Design review of a minibinder against endoribonuclease YbeY

The starting design is a helical minibinder of 76 residues, modelled with its second and third helices against endoribonuclease YbeY from Chloroflexota. All structures and binding outcomes described here come from computation, not from measurement.

Target sequence: MAPPPPVYDISIEIDETITDPIDIAAIRSAIETTLRRLNVQEAGLTVVLTTDEYVRTLNAQYRGFDEPTDVLSFAAQENLPDTPSLALPEEALAEVQHYLGDLVIAYPYSVRQAAHYGNSVTAELQLLVVHGVLHLLGYDHDDKASERTMEALQEEILAQFGHAALARRVYE

Starting binder sequence: SARARLKELKAELVVADAETAEKIYREVLRMLIYLLREAKELEGQNSPRAREVNASVDLAQEVIMLYFELKEKREQ

Predicted complex (target, then binder):
Amino acid sequence: MAPPPPVYDISIEIDETITDPIDIAAIRSAIETTLRRLNVQEAGLTVVLTTDEYVRTLNAQYRGFDEPTDVLSFAAQENLPDTPSLALPEEALAEVQHYLGDLVIAYPYSVRQAAHYGNSVTAELQLLVVHGVLHLLGYDHDDKASERTMEALQEEILAQFGHAALARRVYE
Amino acid sequence: SARARLKELKAELVVADAETAEKIYREVLRMLIYLLREAKELEGQNSPRAREVNASVDLAQEVIMLYFELKEKREQ
Repeated sequence: MAPPPPVYDISIEIDETITDPIDIAAIRSAIETTLRRLNVQEAGLTVVLTTDEYVRTLNAQYRGFDEPTDVLSFAAQENLPDTPSLALPEEALAEVQHYLGDLVIAYPYSVRQAAHYGNSVTAELQLLVVHGVLHLLGYDHDDKASERTMEALQEEILAQFGHAALARRVYE
Repeated sequence: SARARLKELKAELVVADAETAEKIYREVLRMLIYLLREAKELEGQNSPRAREVNASVDLAQEVIMLYFELKEKREQ
């Protein structure tokens, strides 16, 4: 086998107020499947499961909208060509270069959305992290062509978990 | 502030065990990445915010270097 295996550093942080059992492995698997599907060889990222209020505060501060939302993506800037100006060991420089960013998820809101649409919380979280990772990788849905591309990828990836229908919001 | 948090983490790092030190390192590394993005956005400005961000970048690098120095000592 010619290429080395992928190297992913995925941290999942859960706010101390969240006491529900959370299927960490399912969330990690959805992230890894997305990264592999897009041929990402090295990546670091952090998923933060937190309160609705914290996400709302971040949304207002960085996006200018004071609205509920389920996930925020904070992409690390790819235009850091001046990382050689950093006085850091090679290991740290490599981590800076491959860090995709953070996904911050409003967990209680996600639970309510899952219940509203009749899906498990695990399936909802998988949808959100697949969507979020695609954003960290530079996909968007600002026009119809990019929207179709992103939706097709989400559907393909979620199908591996039995949740392809979630990518299209088939509840109507 | 980022600078206040970095000073706190630096102090904690000095007395941290290996597991805690690695958590501090990962937090500081993430902070540095986003500080570098903000520094880039503020490039060419001589504002109080630009100076604060650049000082925070310097401190974050200092904490990361300390992490590796302490890690090397533990492995000897």

Helix 2 of the binder reaches from the target's strands, where it pairs with Asp9 and Glu13, to a target helix bearing Ala92, Glu95 and Val96, and on to the neighbouring loops. Helix 3 lies along a largely nonpolar target loop running from Leu86 to Pro89. Each candidate is built on and compared with the working design, meaning the best one so far.

1. The first candidate carries Leu29Ile in helix 2, where the leucine rests against the target's Glu95 and Val96. The predicted outcome for binding is essentially no change. Isoleucine touches the target's Ala92 instead, so one nonpolar contact with this helix seems to be worth about as much as another. The starting design remains the working design.

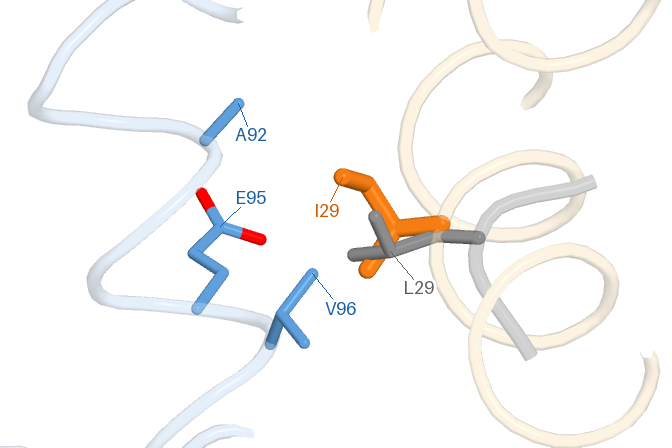
Leu29Ile beside target Ala92, Glu95 and Val96, with the old side chain in gray, the new one in orange and target residues in blue. In every panel, a dashed line is a polar contact in that particular model; the description keeps to bonds found in a majority of the models.

2. Arg30Gly+Glu41Pro alters two sites in helix 2. Arg30 forms a salt bridge with the target's Glu13, hydrogen bonds to Thr46 and leans on Tyr99, while the binder's Glu41 only grazes target Gln77. This candidate is predicted to engage the target far less strongly than the working design. The model cannot place it reliably, so there are no new contacts to read. Glycine removes the arginine's interactions, and both glycine and proline tend to destabilize helices, so either swap could be responsible. Neither is kept.

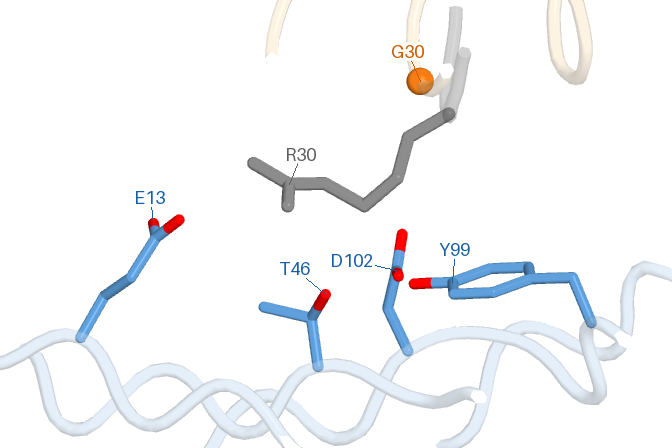
Arg30Gly with target Glu13, Thr46, Tyr99 and Asp102.

3. Phe68Ile replaces a ring in helix 3 that covers the target's Pro89, Glu91 and Ala92. Here the prediction is that the candidate binds worse. Isoleucine reaches only Pro89, and the binder's Tyr25 and Leu29 lose contact with target Ala92 and Val96, respectively. Some new packing appears on the target's loop, but a shorter, branched side chain probably cannot span the junction of loop and helix as the ring does. Phe68 stays.

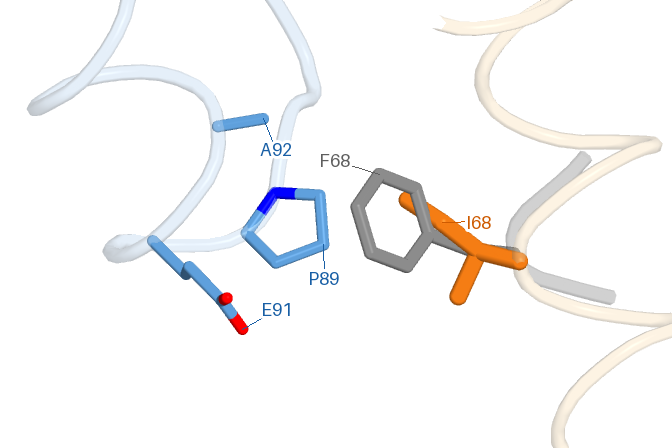
Phe68Ile with target Pro89, Glu91 and Ala92.

4. Arg26Lys+Leu29Ile changes an arginine that pairs with the target's Asp9 and the leucine lying on its Glu95 and Val96. The computed effect on binding is favorable. Lys26 keeps the salt bridge to Asp9 and adds one to Glu95, while Ile29 again moves to target Ala92. Since Leu29Ile alone makes little difference, the lysine is the likely source of the gain, perhaps because its charge can sit between the two acids. Both swaps enter the working design.

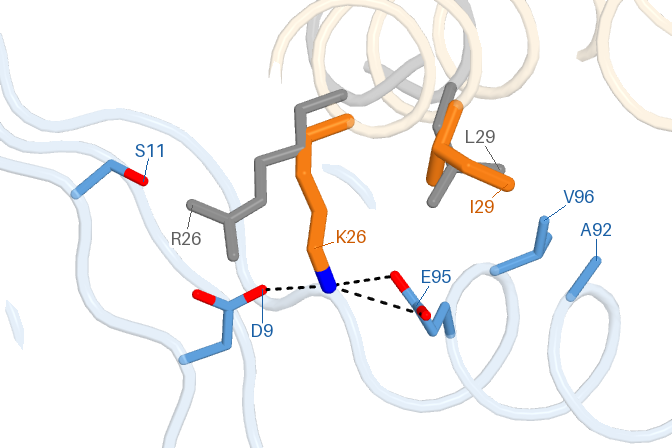
Arg26Lys+Leu29Ile with target Asp9, Ser11, Ala92, Glu95 and Val96.

5. Ile29Tyr puts a phenol ring where isoleucine touches the target's Ala92. Of the two designs, the better predicted binder is the working design, by a wide margin. Tyr29 hydrogen bonds to target Asp9 and lies against Glu95, and the binder's Lys26 loses its bridge to Glu95. The binder's Arg37 also lets go of target Ala76 and Glu78. The ring appears too bulky here, disturbing more than its hydrogen bond repays, and Ile29 stays.

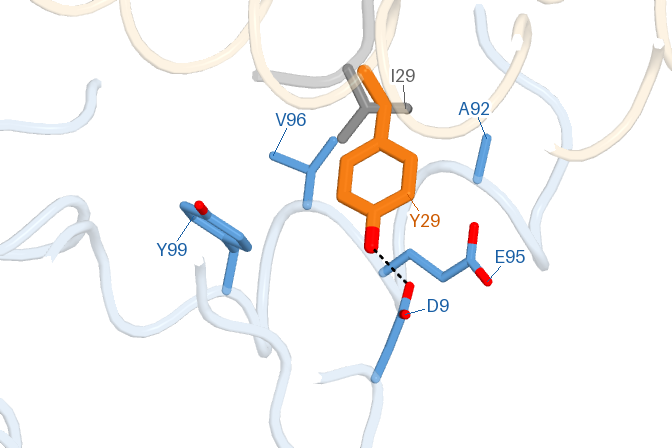
Ile29Tyr with target Asp9, Ala92, Glu95, Val96 and Tyr99.

6. The next swap is Leu32Glu, at a helix 2 position that only brushes the target's Leu86, Leu88 and Val96. The predicted outcome is a steep decline in binding. Glutamate has the same faint contacts, but the binder's Gln61 loses its packing against target Leu86 and its hydrogen bond to the Ala87 backbone. A likely cause is the cost of placing a charge among nonpolar side chains, with little water and no partner. Leu32 is retained.

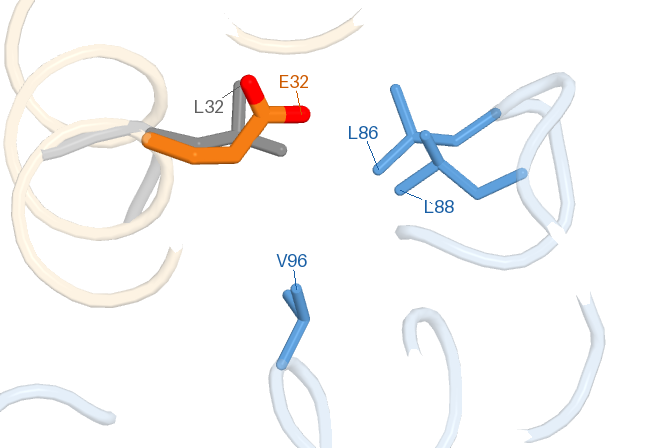
Leu32Glu with target Leu86, Leu88 and Val96.

7. Lys26Arg+Ile29Tyr replaces the lysine bridging the target's Asp9 and Glu95, along with the isoleucine on its Ala92. The candidate is expected to engage the target much less strongly than the working design. Arg26 pairs only with Asp9, while Tyr29 hydrogen bonds to that same acid and touches target Tyr99. Tyrosine alone produces a large drop in candidate 5, so it is probably the main cause, and arginine does not rescue it. Both swaps are set aside.

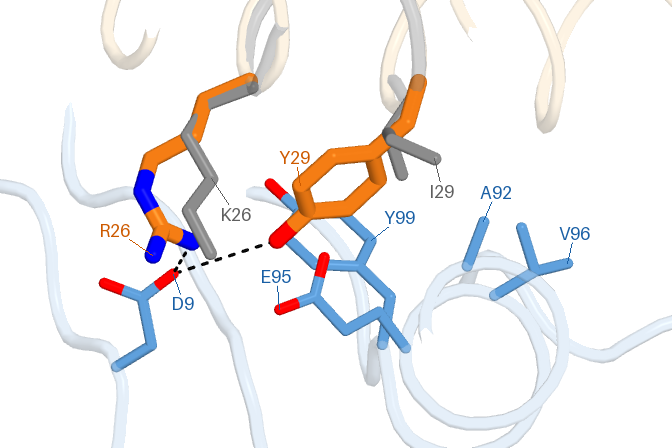
Lys26Arg+Ile29Tyr with target Asp9, Ala92, Glu95, Val96 and Tyr99.

8. Tyr25Ala+Ile29Met changes a tyrosine that lies against and hydrogen bonds to the target's Glu95, together with the isoleucine touching its Ala92. In the model, this candidate binds far worse. Ala25 makes no lasting contact, Met29 touches both Ala92 and Glu95, and the binder's Lys26 loses its bridge to Glu95. A loosened hold on that glutamate is a plausible explanation, though neither swap is tested alone. The working design is unchanged.

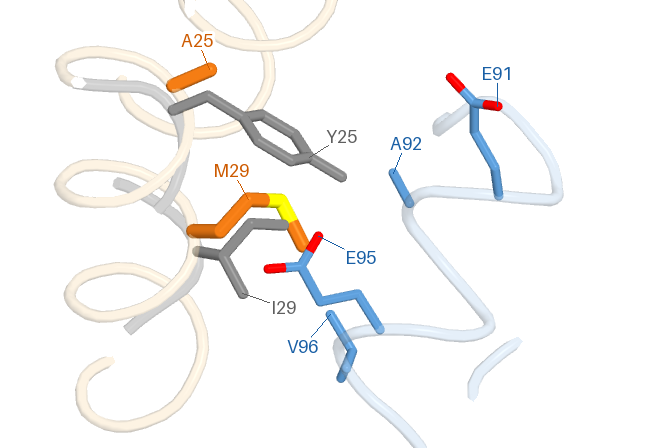
Tyr25Ala+Ile29Met with target Glu91, Ala92, Glu95 and Val96.

9. Ile33Trp+Arg37Ile lies further along helix 2. Ile33 sits among the target's Ala76, Val96 and Tyr99, while Arg37 hydrogen bonds to the target backbone at Ala75 and Glu78 and touches Ala76 and Leu80. The predicted effect on binding is favorable. Trp33 spreads over target Ala75, Tyr99, Leu100 and Gly101 and hydrogen bonds to the Tyr99 backbone, and Ile37 meets target Pro81. Added nonpolar packing may outweigh the arginine's lost hydrogen bonds, but the credit cannot be divided between the swaps. Both are carried forward.

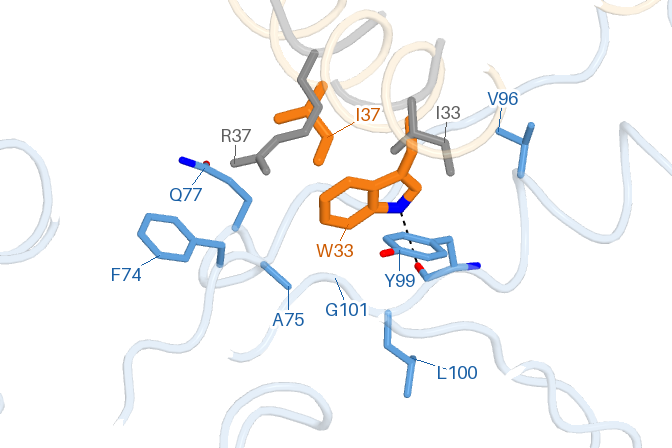
Ile33Trp+Arg37Ile with target Phe74, Ala75, Gln77, Val96, Tyr99, Leu100 and Gly101.

10. Trp33Val puts a small branched side chain in place of the indole that covers the target's Ala75 and Tyr99 through Gly101. Between the candidate and the working design, the better predicted binder is the candidate. Val33 nestles among target Leu80, Val96 and Tyr99. The binder's Tyr34 gains contact with target Tyr99 and a hydrogen bond to the Asp102 backbone, and its Ile37 reaches target Asn79. The smaller residue may let its neighbours settle closer. Val33 joins the working design.

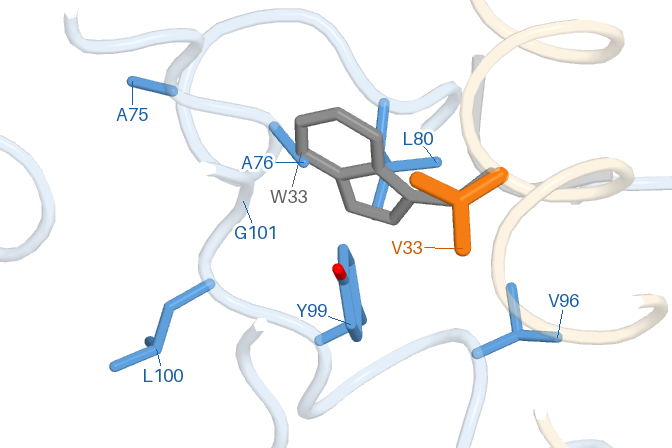
Trp33Val with target Ala75, Ala76, Leu80, Val96, Tyr99, Leu100 and Gly101.

11. Arg30Thr+Phe68Met changes both contacting helices. Arg30 now bridges the target's Glu13 and Asp102 and rests on Thr46 and Tyr99, while Phe68 covers target Pro89, Glu91 and Ala92. The computed outcome is a decline in binding. Thr30 keeps only Tyr99, and Met68 no longer reaches Ala92. The missing salt bridges and the missing ring could each contribute, in line with candidates 2 and 3. Neither swap is adopted.

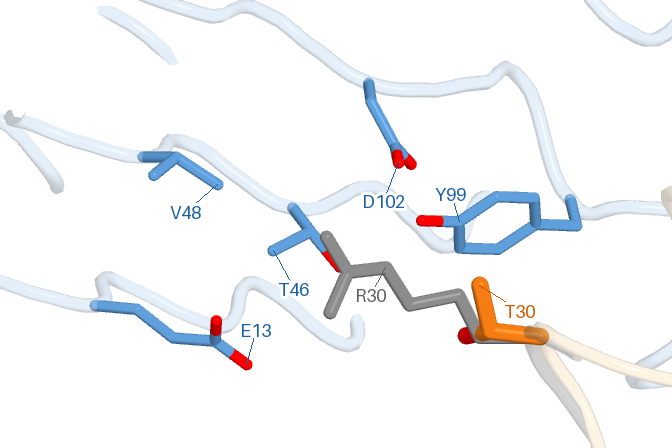
Arg30Thr with target Glu13, Thr46, Val48, Tyr99 and Asp102.

12. Val33Ile adds one carbon to the side chain lying among the target's Leu80, Val96 and Tyr99. The candidate is predicted to engage the target less strongly than the working design. Isoleucine touches the same residues, and the only contact lost is between binder Ile29 and target Glu95. The contacts explain little, but valine's advantage over both isoleucine and tryptophan suggests that extra bulk hinders the seating of helix 2. Val33 stays.

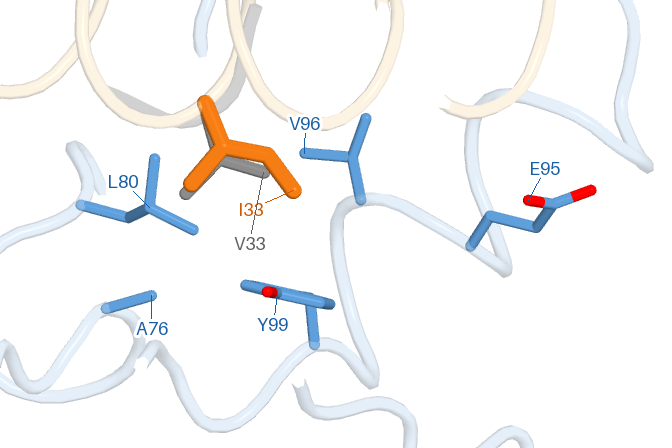
Val33Ile with target Ala76, Leu80, Glu95, Val96 and Tyr99.

13. Glu8Lys+Val33Ile combines a charge reversal in helix 1, where Glu8 has no persistent contact with the target, with the same swap beside target Leu80, Val96 and Tyr99. The prediction here is weaker binding. Lys8 also stays clear of the target, and binder Ile29 again loses target Glu95. The match with candidate 12 points to Val33Ile as the cause, with no sign that the lysine compensates. Neither swap is kept.

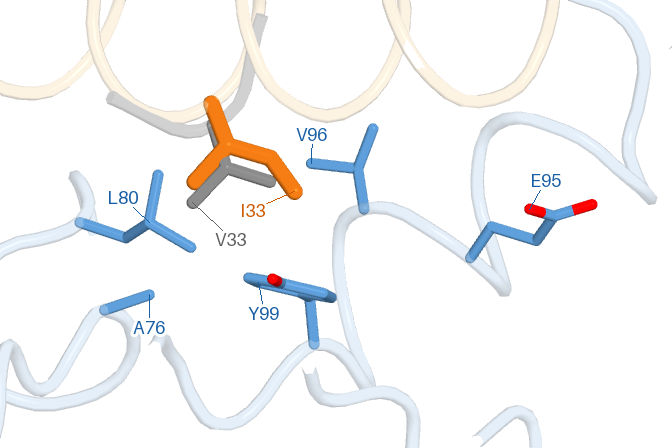
The Val33Ile site with target Ala76, Leu80, Glu95, Val96 and Tyr99.

14. Ile37Trp enlarges a residue that sits against the target's Ala76, Asn79 and Leu80. The modelled effect on binding is unfavorable. Tryptophan finds no stable contact, and the binder's Phe68 loses touch with target Ala92. The indole probably cannot fit the contour of this loop as isoleucine does, so Ile37 remains.

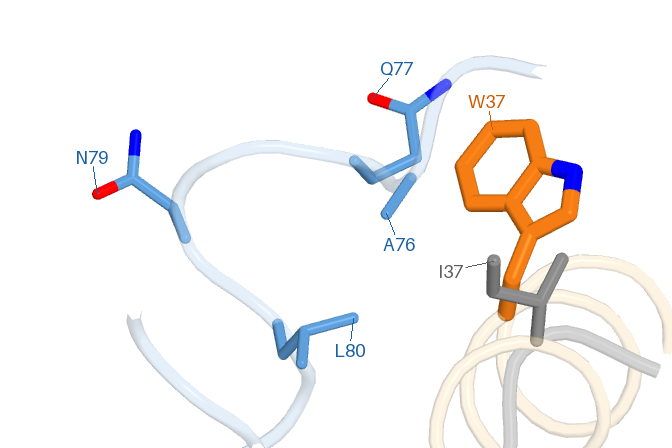
Ile37Trp with target Ala76, Gln77, Asn79 and Leu80.

15. Gln61Met+Lys71Arg modifies helix 3. Gln61 lies on the target's Leu86 and Leu88 and hydrogen bonds to the Ala87 backbone, while Lys71 scarcely reaches target Glu91. Neither the candidate nor the working design is clearly the better predicted binder. Met61 touches Leu86, Ala87 and Leu88 without the hydrogen bond, and Arg71 forms a salt bridge with Glu91. Gains and losses may cancel, and the swaps are not carried forward.

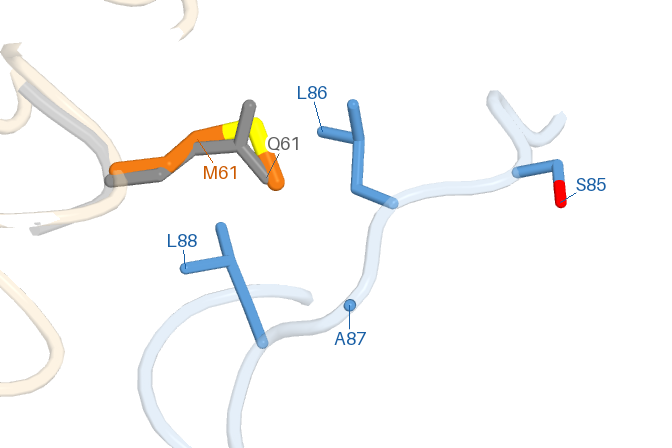
Gln61Met with target Ser85, Leu86, Ala87 and Leu88.

The best design overall is candidate 10, which differs from the start by Arg26Lys+Leu29Ile+Ile33Val+Arg37Ile. It is predicted to bind far better than the starting design, and its interface is modelled with confidence.

Final binder sequence: SARARLKELKAELVVADAETAEKIYKEVIRMLVYLLIEAKELEGQNSPRAREVNASVDLAQEVIMLYFELKEKREQ

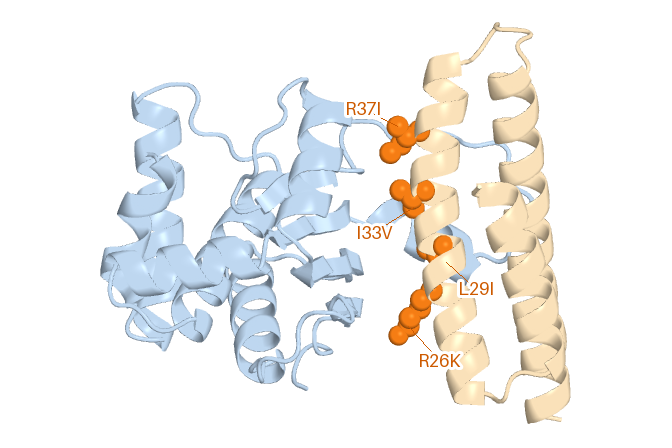
The whole final complex, with the target in pale blue, the binder in pale orange and side chains that differ from the start as orange spheres.

The predictions favor a binder whose helix 2 offers positive charge to the target's acidic strands, with Lys26 facing Asp9 and Arg30 facing Glu13 and Asp102. The lysine's additional bridge to target Glu95 is absent from the final model, so that contact is less certain. Binder tyrosines supply both packing and hydrogen bonds, Tyr25 at target Glu95 and Tyr34 around target Phe74, Tyr99 and Asp102, although Tyr34 is never varied.

Toward the target's helix and loops, the predictions favor aliphatic side chains of modest size on the binder: isoleucine or leucine at 29, leucine at 32, valine at 33 and isoleucine at 37, beside the untested Leu36. On helix 3 they favor the ring of Phe68 over target Pro89, Glu91 and Ala92. The binder's Gln61, Ile64 and Met65 cover the loop around target Leu88, and methionine at 61 is tolerated when paired with arginine at 71.

The predictions argue against tyrosine at binder position 29, tryptophan at 37, extra bulk at 33, negative charge at 32 and loss of the ring at 68. On the less direct evidence of paired swaps, they also discourage shortening Tyr25 or Arg30 and placing glycine or proline in helix 2.